The site posed a problem of mixed chemistry: a binder had to cover exposed hydrophobic side chains on helices and loops while accommodating the charged and polar groups among them. The target was a LAGLIDADG homing endonuclease from Littorina saxatilis, possibly a single domain of it, and the binder was a nanobody. All structures and outcomes described here were computed, not measured.

Target sequence: MFSKFHIGDTPVCHCGIADMTMEHLLQHCPIHQKLRAETWSADTPVQEKIFGTLQSLRCTADFIRSSGVPV

Starting nanobody: QVQLVESGGGLVQAGGSLRLSCAASGRSSSVYADAWFRQAPGKEREFVAAVFSSGRLSYADSVKGRFTISRDNAKNTVFLQMNSLKPEDTAVYYCAAAVIDYPGNRYYPEQYWGQGTQVTVSS

Co-folded model of the target and the binder:
């Protein structure tokens, strides 16, 4: 039986540098660096990705979906 | 659904301190960030501080070193300790929580906001 994958179930990201959290995915994880650069300008703070306008939240939802990370 | 209620605002002299609380009800295990924002009259709402599920903290430059955000998971409450208050800190302070709702909109983040609490810093 295949184990479920959640951000909370995987304490360390497969990138090897940090715990897998929403902040790590949205801002830091090198696995997703190219997708992040395609989604936001380099100076976009993580709080804008999370608490920004409706348009910003839609960008964030699209990023999470495109990343393939099960959350 | 998540409901957020702020408390702890009031009138304080410059240099003083206040501690704001944000009590959450209906909180989901999918909450991944809590934050404080503020809005002064005639100005846009601005970011103050955030705490992420990782435990990482983020602060606006204008409050670094003076304000501390914290979270008490047992009480389902987020705090903002505000020290060395200045008249320019006068604003309505709002707490916010970010969640991901799996059943209806997979990977679509939702945000919930409190009603706000007034902080007034007199010189």
């Amino acid at each position: 039986m295949f184990s479920k994958f959640h951000i909370g179930d995987t304490p360390v990201c497969h990138c090897g540098i940090a715990d897998m959290t929403m902040e790590h995915l949205l801002q830091h994880c090198p696995i997703h660096q190219k997708l992040r650069a395609e989604t936001w300008s380099a100076d976009t703070p993580v709080q804008e990705k999370i608490f920004g306008t409706l348009q910003s939240l839609r960008c964030t939802a699209d990023f999470i979906r495109s990343s393939g990370v099960p959350v | 659904q998540v409901q957020l209620v702020e408390s702890g605002g009031g009138l304080v002299q410059a240099g003083g301190s206040l501690r704001l609380s944000c009590a959450a009800s209906g909180r989901s295990s999918s909450v991944y960030a809590d934050a404080w924002f503020r809005q002064a009259p005639g100005k846009e709402r601005e970011f103050v501080a955030a705490v992420f599920s990782s435990g990482r903290l983020s602060y606006a430059d204008s409050v670094k070193g003076r304000f501390t955000i914290s979270r008490d998971n047992a009480k389902n409450t987020v705090f903002l300790q505000m020290n060395s208050l200045k008249p320019e800190d006068t604003a309505v302070y709002y707490c916010a929580a970010a969640v991901i709702d799996y059943p209806g909109n997979r990977y679509y983040p939702e945000q919930y906001w409190g009603q706000g609490t007034q902080v007034t810093v007199s010189s």

Numbering ran sequentially along each chain, not by an antibody scheme. Initially, the binder's A33, A35, F37, A96 and A98 surrounded target F51, and its R56 formed a salt bridge with target E23. Each candidate was made from the best design so far, called the parent.

## Candidate 1: D34V/F52H/S58N

Binder D34 in CDR1 grazed target F51. In CDR2, F52 lay against target E23, V46 and I50, and S58 brushed target Q47.

Predicted binding improved over the parent, and all three changes were kept. V34 met target M1 and F2, H52 retained E23 and V46, and N58 lightly touched V46 and Q47. The binder's framework also engaged target M1 and F2, while its R56 reached target H28. Replacing a carboxylate with valine plausibly suited the target's hydrophobic N-terminus, although no change was tested alone.

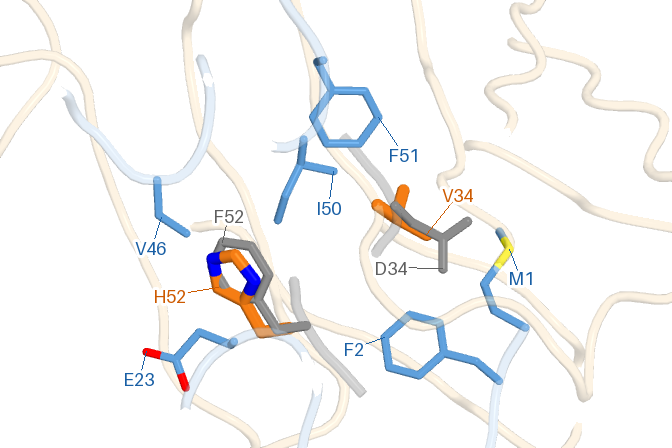
F52H and D34V near target M1, F2, E23 and V46, with old side chains gray, new ones orange and target residues blue. Each close-up shows one of several predicted models, with close polar atoms joined by dashes; some don't hold up in repeat predictions, and the text doesn't count them.

## Candidate 2: S28T/Y107L

Binder S28 in CDR1 rested on target M1, and Y107 in CDR3 on target I64, R65 and V71.

The predicted effect on binding was neutral, so the parent stayed. T28 only skimmed target M1 and F2, and L107 kept I64 and R65 but not V71. Some other packing against the target's N-terminus disappeared. Apparently the aromatic ring at 107 was dispensable.

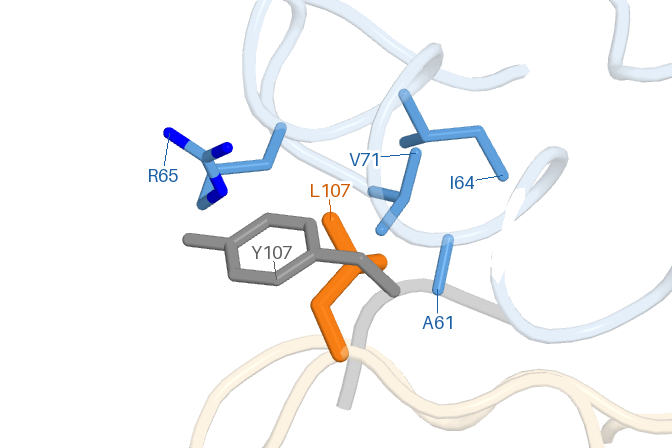
Y107L beside target A61, I64, R65 and V71.

## Candidate 3: S28P/Y108L

Binder S28 contacted target M1, while Y108 in CDR3 leaned on target L57.

With S28P/Y108L, computed binding came out far weaker than for the parent. No reliable bound arrangement emerged, so new contacts could not be read. Proline restricts the backbone and may have distorted CDR1, but shrinking Y108 could also have contributed.

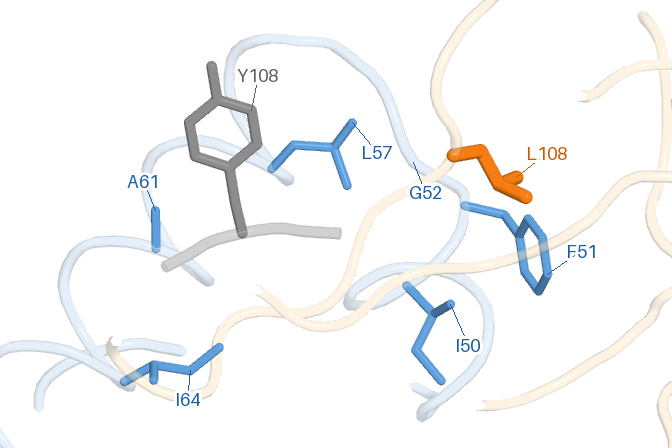
Y108L laid onto the parent's pose, near target F51, L57 and A61.

## Candidate 4: V31Y/A97M/Y102V/Y108L

Binder V31 touched target F2. In CDR3, A97 grazed target F51, Y102 lay on V71 and Y108 on L57.

When these changes were introduced, the predicted verdict was impairment. Y31 and M97 both met target F2, but V102 and L108 had no lasting partners, and contacts around the target's N-terminus were reshuffled. Packing gained at F2 perhaps failed to repay what the two CDR3 tyrosines had supplied.

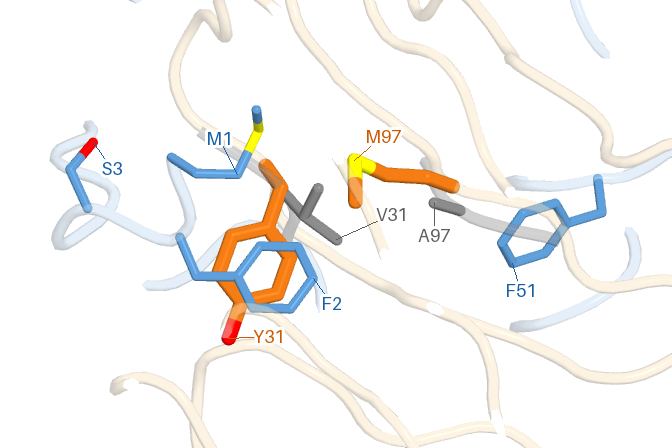
V31Y and A97M with target M1, F2, S3 and F51.

## Candidate 5: Y32E/A97K/I100L/P109R

Binder Y32 nestled among target F5, M22 and I50, and A97 brushed F51. Binder I100 touched target M22 and V71, while P109 touched L57 and T60.

This variant's modelled binding fell far short of the parent's, and it could not be placed with confidence. Three charges had been introduced beside largely nonpolar surface, where the cost of shedding their water probably went unpaid.

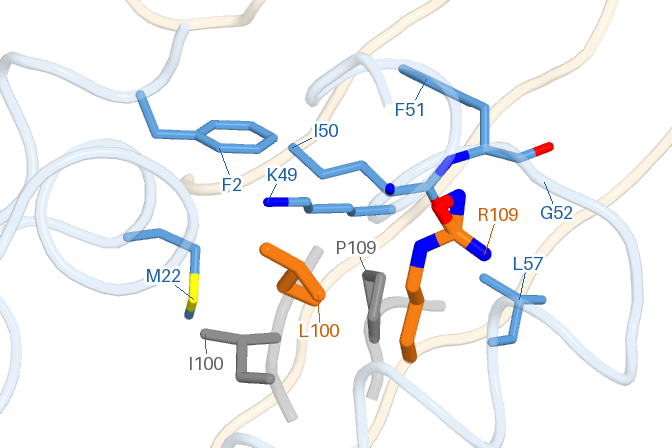
P109R and I100L with target M22, I50, F51 and L57.

## Candidate 6: S29A/Y32H/N58L

Binder S29 made glancing contact with target M1 and S3, as N58 did with V46 and Q47. Binder Y32 covered target F5, M22 and I50.

Predicted binding deteriorated sharply against the parent, leaving no trustworthy complex. Histidine is aromatic but smaller and more polar than tyrosine, so it may have covered that patch poorly. The other two changes remained suspects as well.

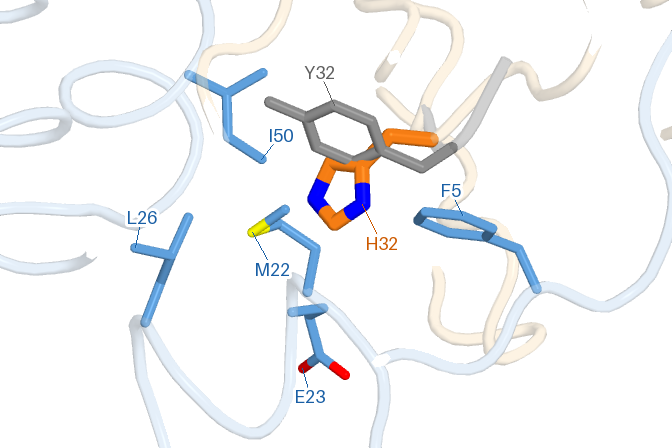
Y32H superimposed on the parent's pose, near target F5, M22 and I50.

## Candidate 7: A35K/S53N/Y108F

Binder A35 sat against target F51, S53 in CDR2 against target F2, and Y108 against target L57.

The computed outlook for binding was strongly negative, and the binder's placement was uncertain. A long, charged lysine seemed a poor fit where a methyl group had met a phenyl ring, though its effect was not isolated.

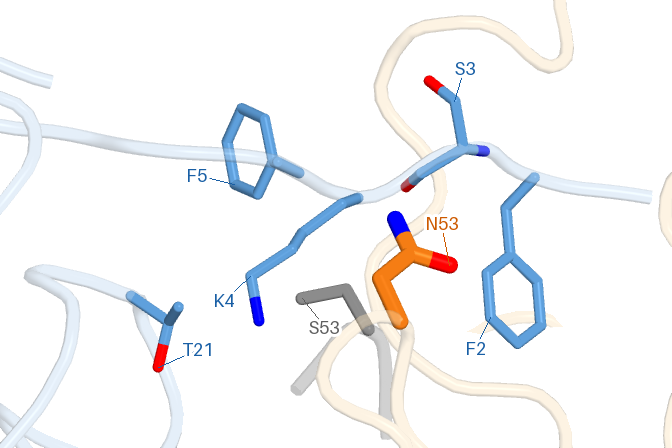
S53N laid onto the parent's pose, near target F2, S3 and F5.

## Candidate 8: S28L/Y32S/S53K

Binder S28 and S53 adjoined target M1 and F2 respectively, while Y32 spanned target F5, M22 and I50.

With these changes, predicted binding came out much weaker than for the parent, with no dependable pose. Serine presumably left the tyrosine's space unfilled, and lysine may have crowded target F2.

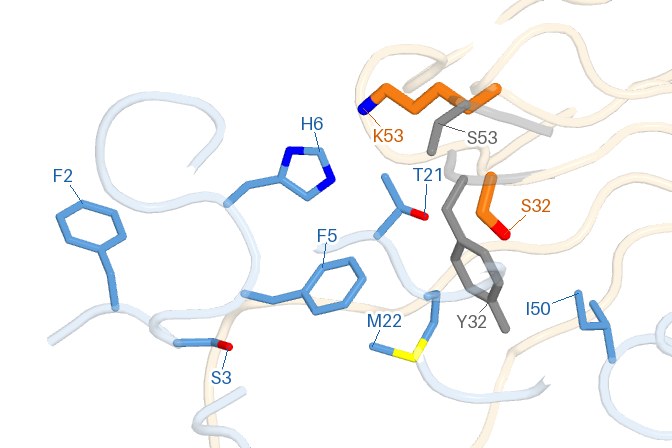
S53K and Y32S with target F2, F5, M22 and I50.

## Candidate 9: S28T/L57T/G104Y/Y107L

The parent was still candidate 1. Its S28 touched target M1, and its Y107 touched target I64, R65 and V71. Binder L57 in CDR2 and G104 in CDR3 had no persistent target contact.

The predicted verdict on binding was improvement, and this became the parent. T28 and L107 touched the target only lightly, T57 and Y104 found no stable partner, and binder N58 gained a hydrogen bond to target Q47. Because S28T/Y107L alone had been neutral, the gain seemed to need L57T, G104Y or both, perhaps acting through loop shape.

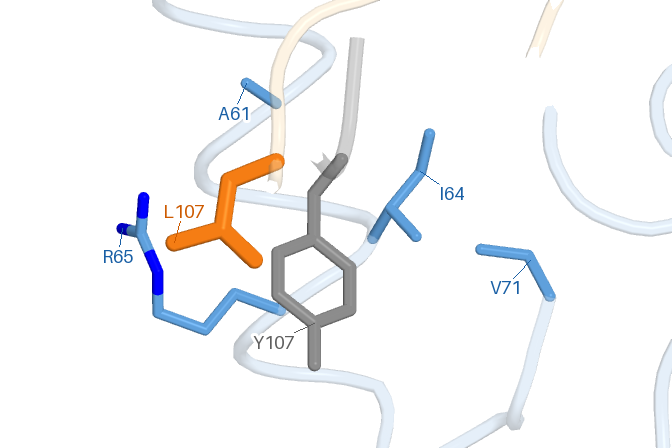
Y107L with target A61, I64, R65 and V71.

## Candidate 10: N105G/E110T

Binder N105 and E110 both lay in CDR3, and neither consistently touched the target.

This variant outperformed the parent in predicted binding and replaced it. The new residues also stayed off the target. Elsewhere, binder T28 settled against target M1, Y102 traded packing on target V71 for a hydrogen bond to its backbone, and R106 approached the like-charged target R65. These contacts did not clearly explain the gain, though glycine may have let the loop relax.

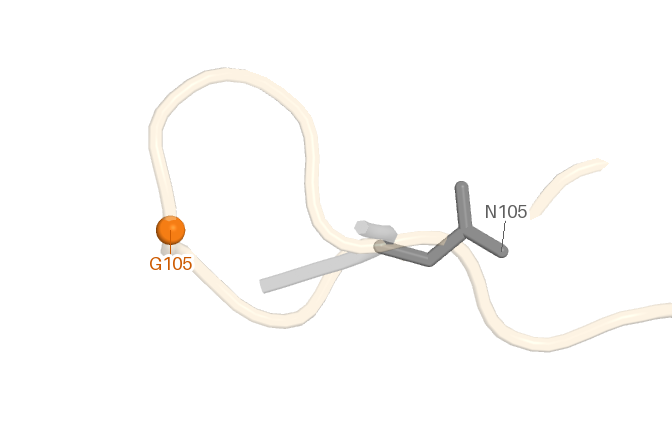
N105G, with the old binder laid onto the new pose and no target residue close enough to draw.

## Candidate 11: S29D/V31F/L107Y/P109R

In the new parent, S29 shared a backbone hydrogen bond with target K4, and V31 touched target M1. Binder L107 lay on target A61, I64 and V71, with a backbone hydrogen bond to R65, while P109 rested on target T60 and A61.

Predicted binding deteriorated greatly relative to the parent. D29 added a salt bridge to target K4 and F31 reached F2, but Y107 and R109 made no lasting contact, and binder Y102 lost its hydrogen bond. Loosening CDR3 probably outweighed the CDR1 gains. Earlier parents had tolerated Y107, making P109R the likelier culprit.

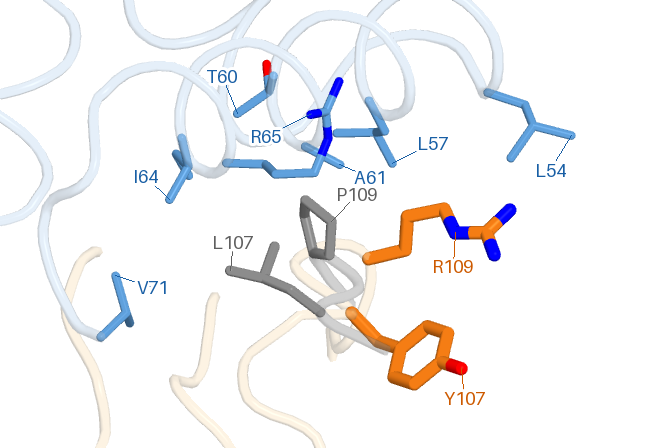
L107Y and P109R near target T60, A61, I64 and R65.

## Candidate 12: Y32V/A33M/I100W

Binder Y32 contacted target M22 and I50, A33 contacted I50 and F51, and I100 contacted M22 and V71.

The modelled outlook for binding was much poorer than the parent's. V32 touched only target F5, M33 added Q47, and W100 spread across M22, I50, T60 and I64. Hydrogen bonds from binder R56 and Y102 were lost. Redistributing bulk may have shifted the binder, so that broader local packing made a worse overall fit.

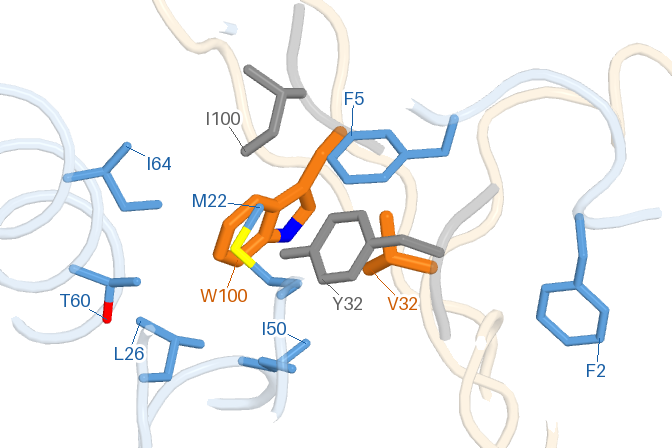
I100W and Y32V among target F5, M22, I50 and I64.

## Candidate 13: Y32M/A98Y/L107Y

Binder Y32 covered target M22 and I50, A98 abutted target F51, and L107 lay along target A61, I64, R65 and V71.

With these changes, computed binding came out far below the parent's, and no credible pose emerged. Tyrosine at 98 may have overfilled the space beside F51, while flexible methionine may have been a poor substitute for the ring at 32.

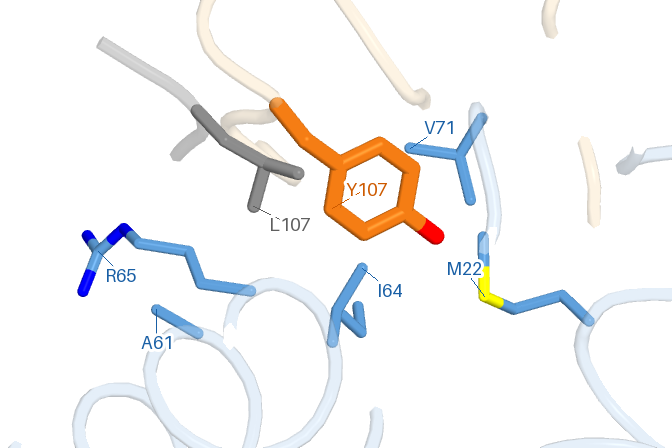
L107Y overlaid on the parent's pose, beside target A61, I64, R65 and V71.

## Candidate 14: T28L/A35S/R56Q/A98V

Binder T28 touched target M1, and A35 and A98 flanked target F51. Binder R56 paired with target E23 and hydrogen-bonded to H28.

Once these changes were made, the predicted verdict was severe impairment, with the bound geometry unresolved. Neutral glutamine could not preserve the salt bridge, and added polarity and bulk around F51 might have compounded the loss.

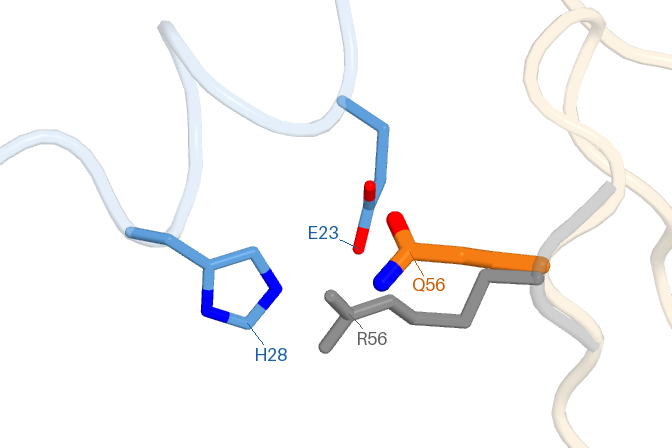
R56Q laid onto the parent's pose, with target E23 and H28.

## Candidate 15: N58P/Y108E

Binder N58 hydrogen-bonded to target Q47, whereas Y108 had no regular target contact in this parent.

The variant underperformed the parent in predicted binding. E108 formed a salt bridge with target R65, but P58 lost Q47, and binder A33 and L107 slipped off target I50 and A61 respectively. Proline lacks asparagine's side-chain amide, and the new ion pair apparently did not compensate.

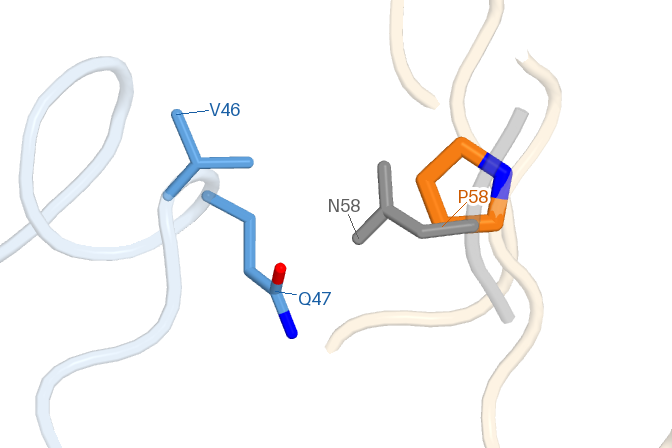
N58P beside target V46 and Q47.

## Candidate 16: S29W/N58T

Binder S29 was hydrogen-bonded to target K4 through their backbones, and N58 was hydrogen-bonded to target Q47.

Predicted binding deteriorated steeply versus the parent, and no convincing complex was found. Tryptophan may have disturbed the backbone pairing, and threonine may have been too short to reach Q47.

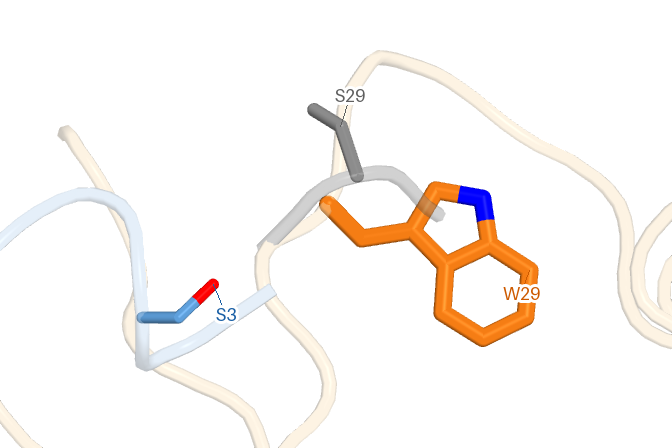
S29W superimposed on the parent's pose, near target S3.

## What the predictions favored

Candidate 10 was the best design overall, with predicted binding far better than the start's and a confidently modelled interface. It carried S28T/D34V/F52H/L57T/S58N/G104Y/N105G/Y107L/E110T.

Final nanobody: QVQLVESGGGLVQAGGSLRLSCAASGRTSSVYAVAWFRQAPGKEREFVAAVHSSGRTNYADSVKGRFTISRDNAKNTVFLQMNSLKPEDTAVYYCAAAVIDYPYGRLYPTQYWGQGTQVTVSS

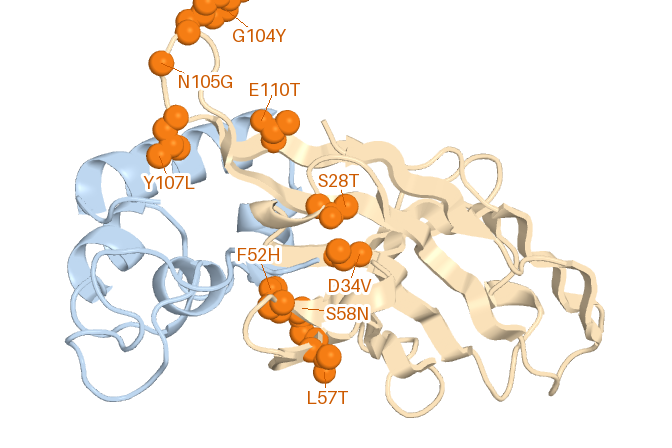
The final complex, with the target pale blue, the binder pale orange and side chains that differ from the start as orange spheres.

The predictions favored a close-fitting nonpolar center. Small alanines at binder 33, 35, 96 and 98, together with F37, accommodated target F51, while Y32 covered target M22 and I50, and I100 bridged M22 and V71. On one flank, binder T28, V31, V34, a small S53 and the framework held the target's N-terminus. On the other, nonpolar L107 and P109 lay along the target helix around A61.

Favored polar groups had specific partners: binder R56 with target E23 and H28, N58 with Q47, and the S29 backbone and Y102 with the backbones of K4 and V71 respectively. Loop positions without direct contacts also appeared worth varying.

Because changes always came in groups, the warnings remained inferences. The predictions disfavored replacing binder Y32 or N58, adding bulk or polarity around target F51, placing arginine at binder 109, and gaining a salt bridge at the expense of existing packing.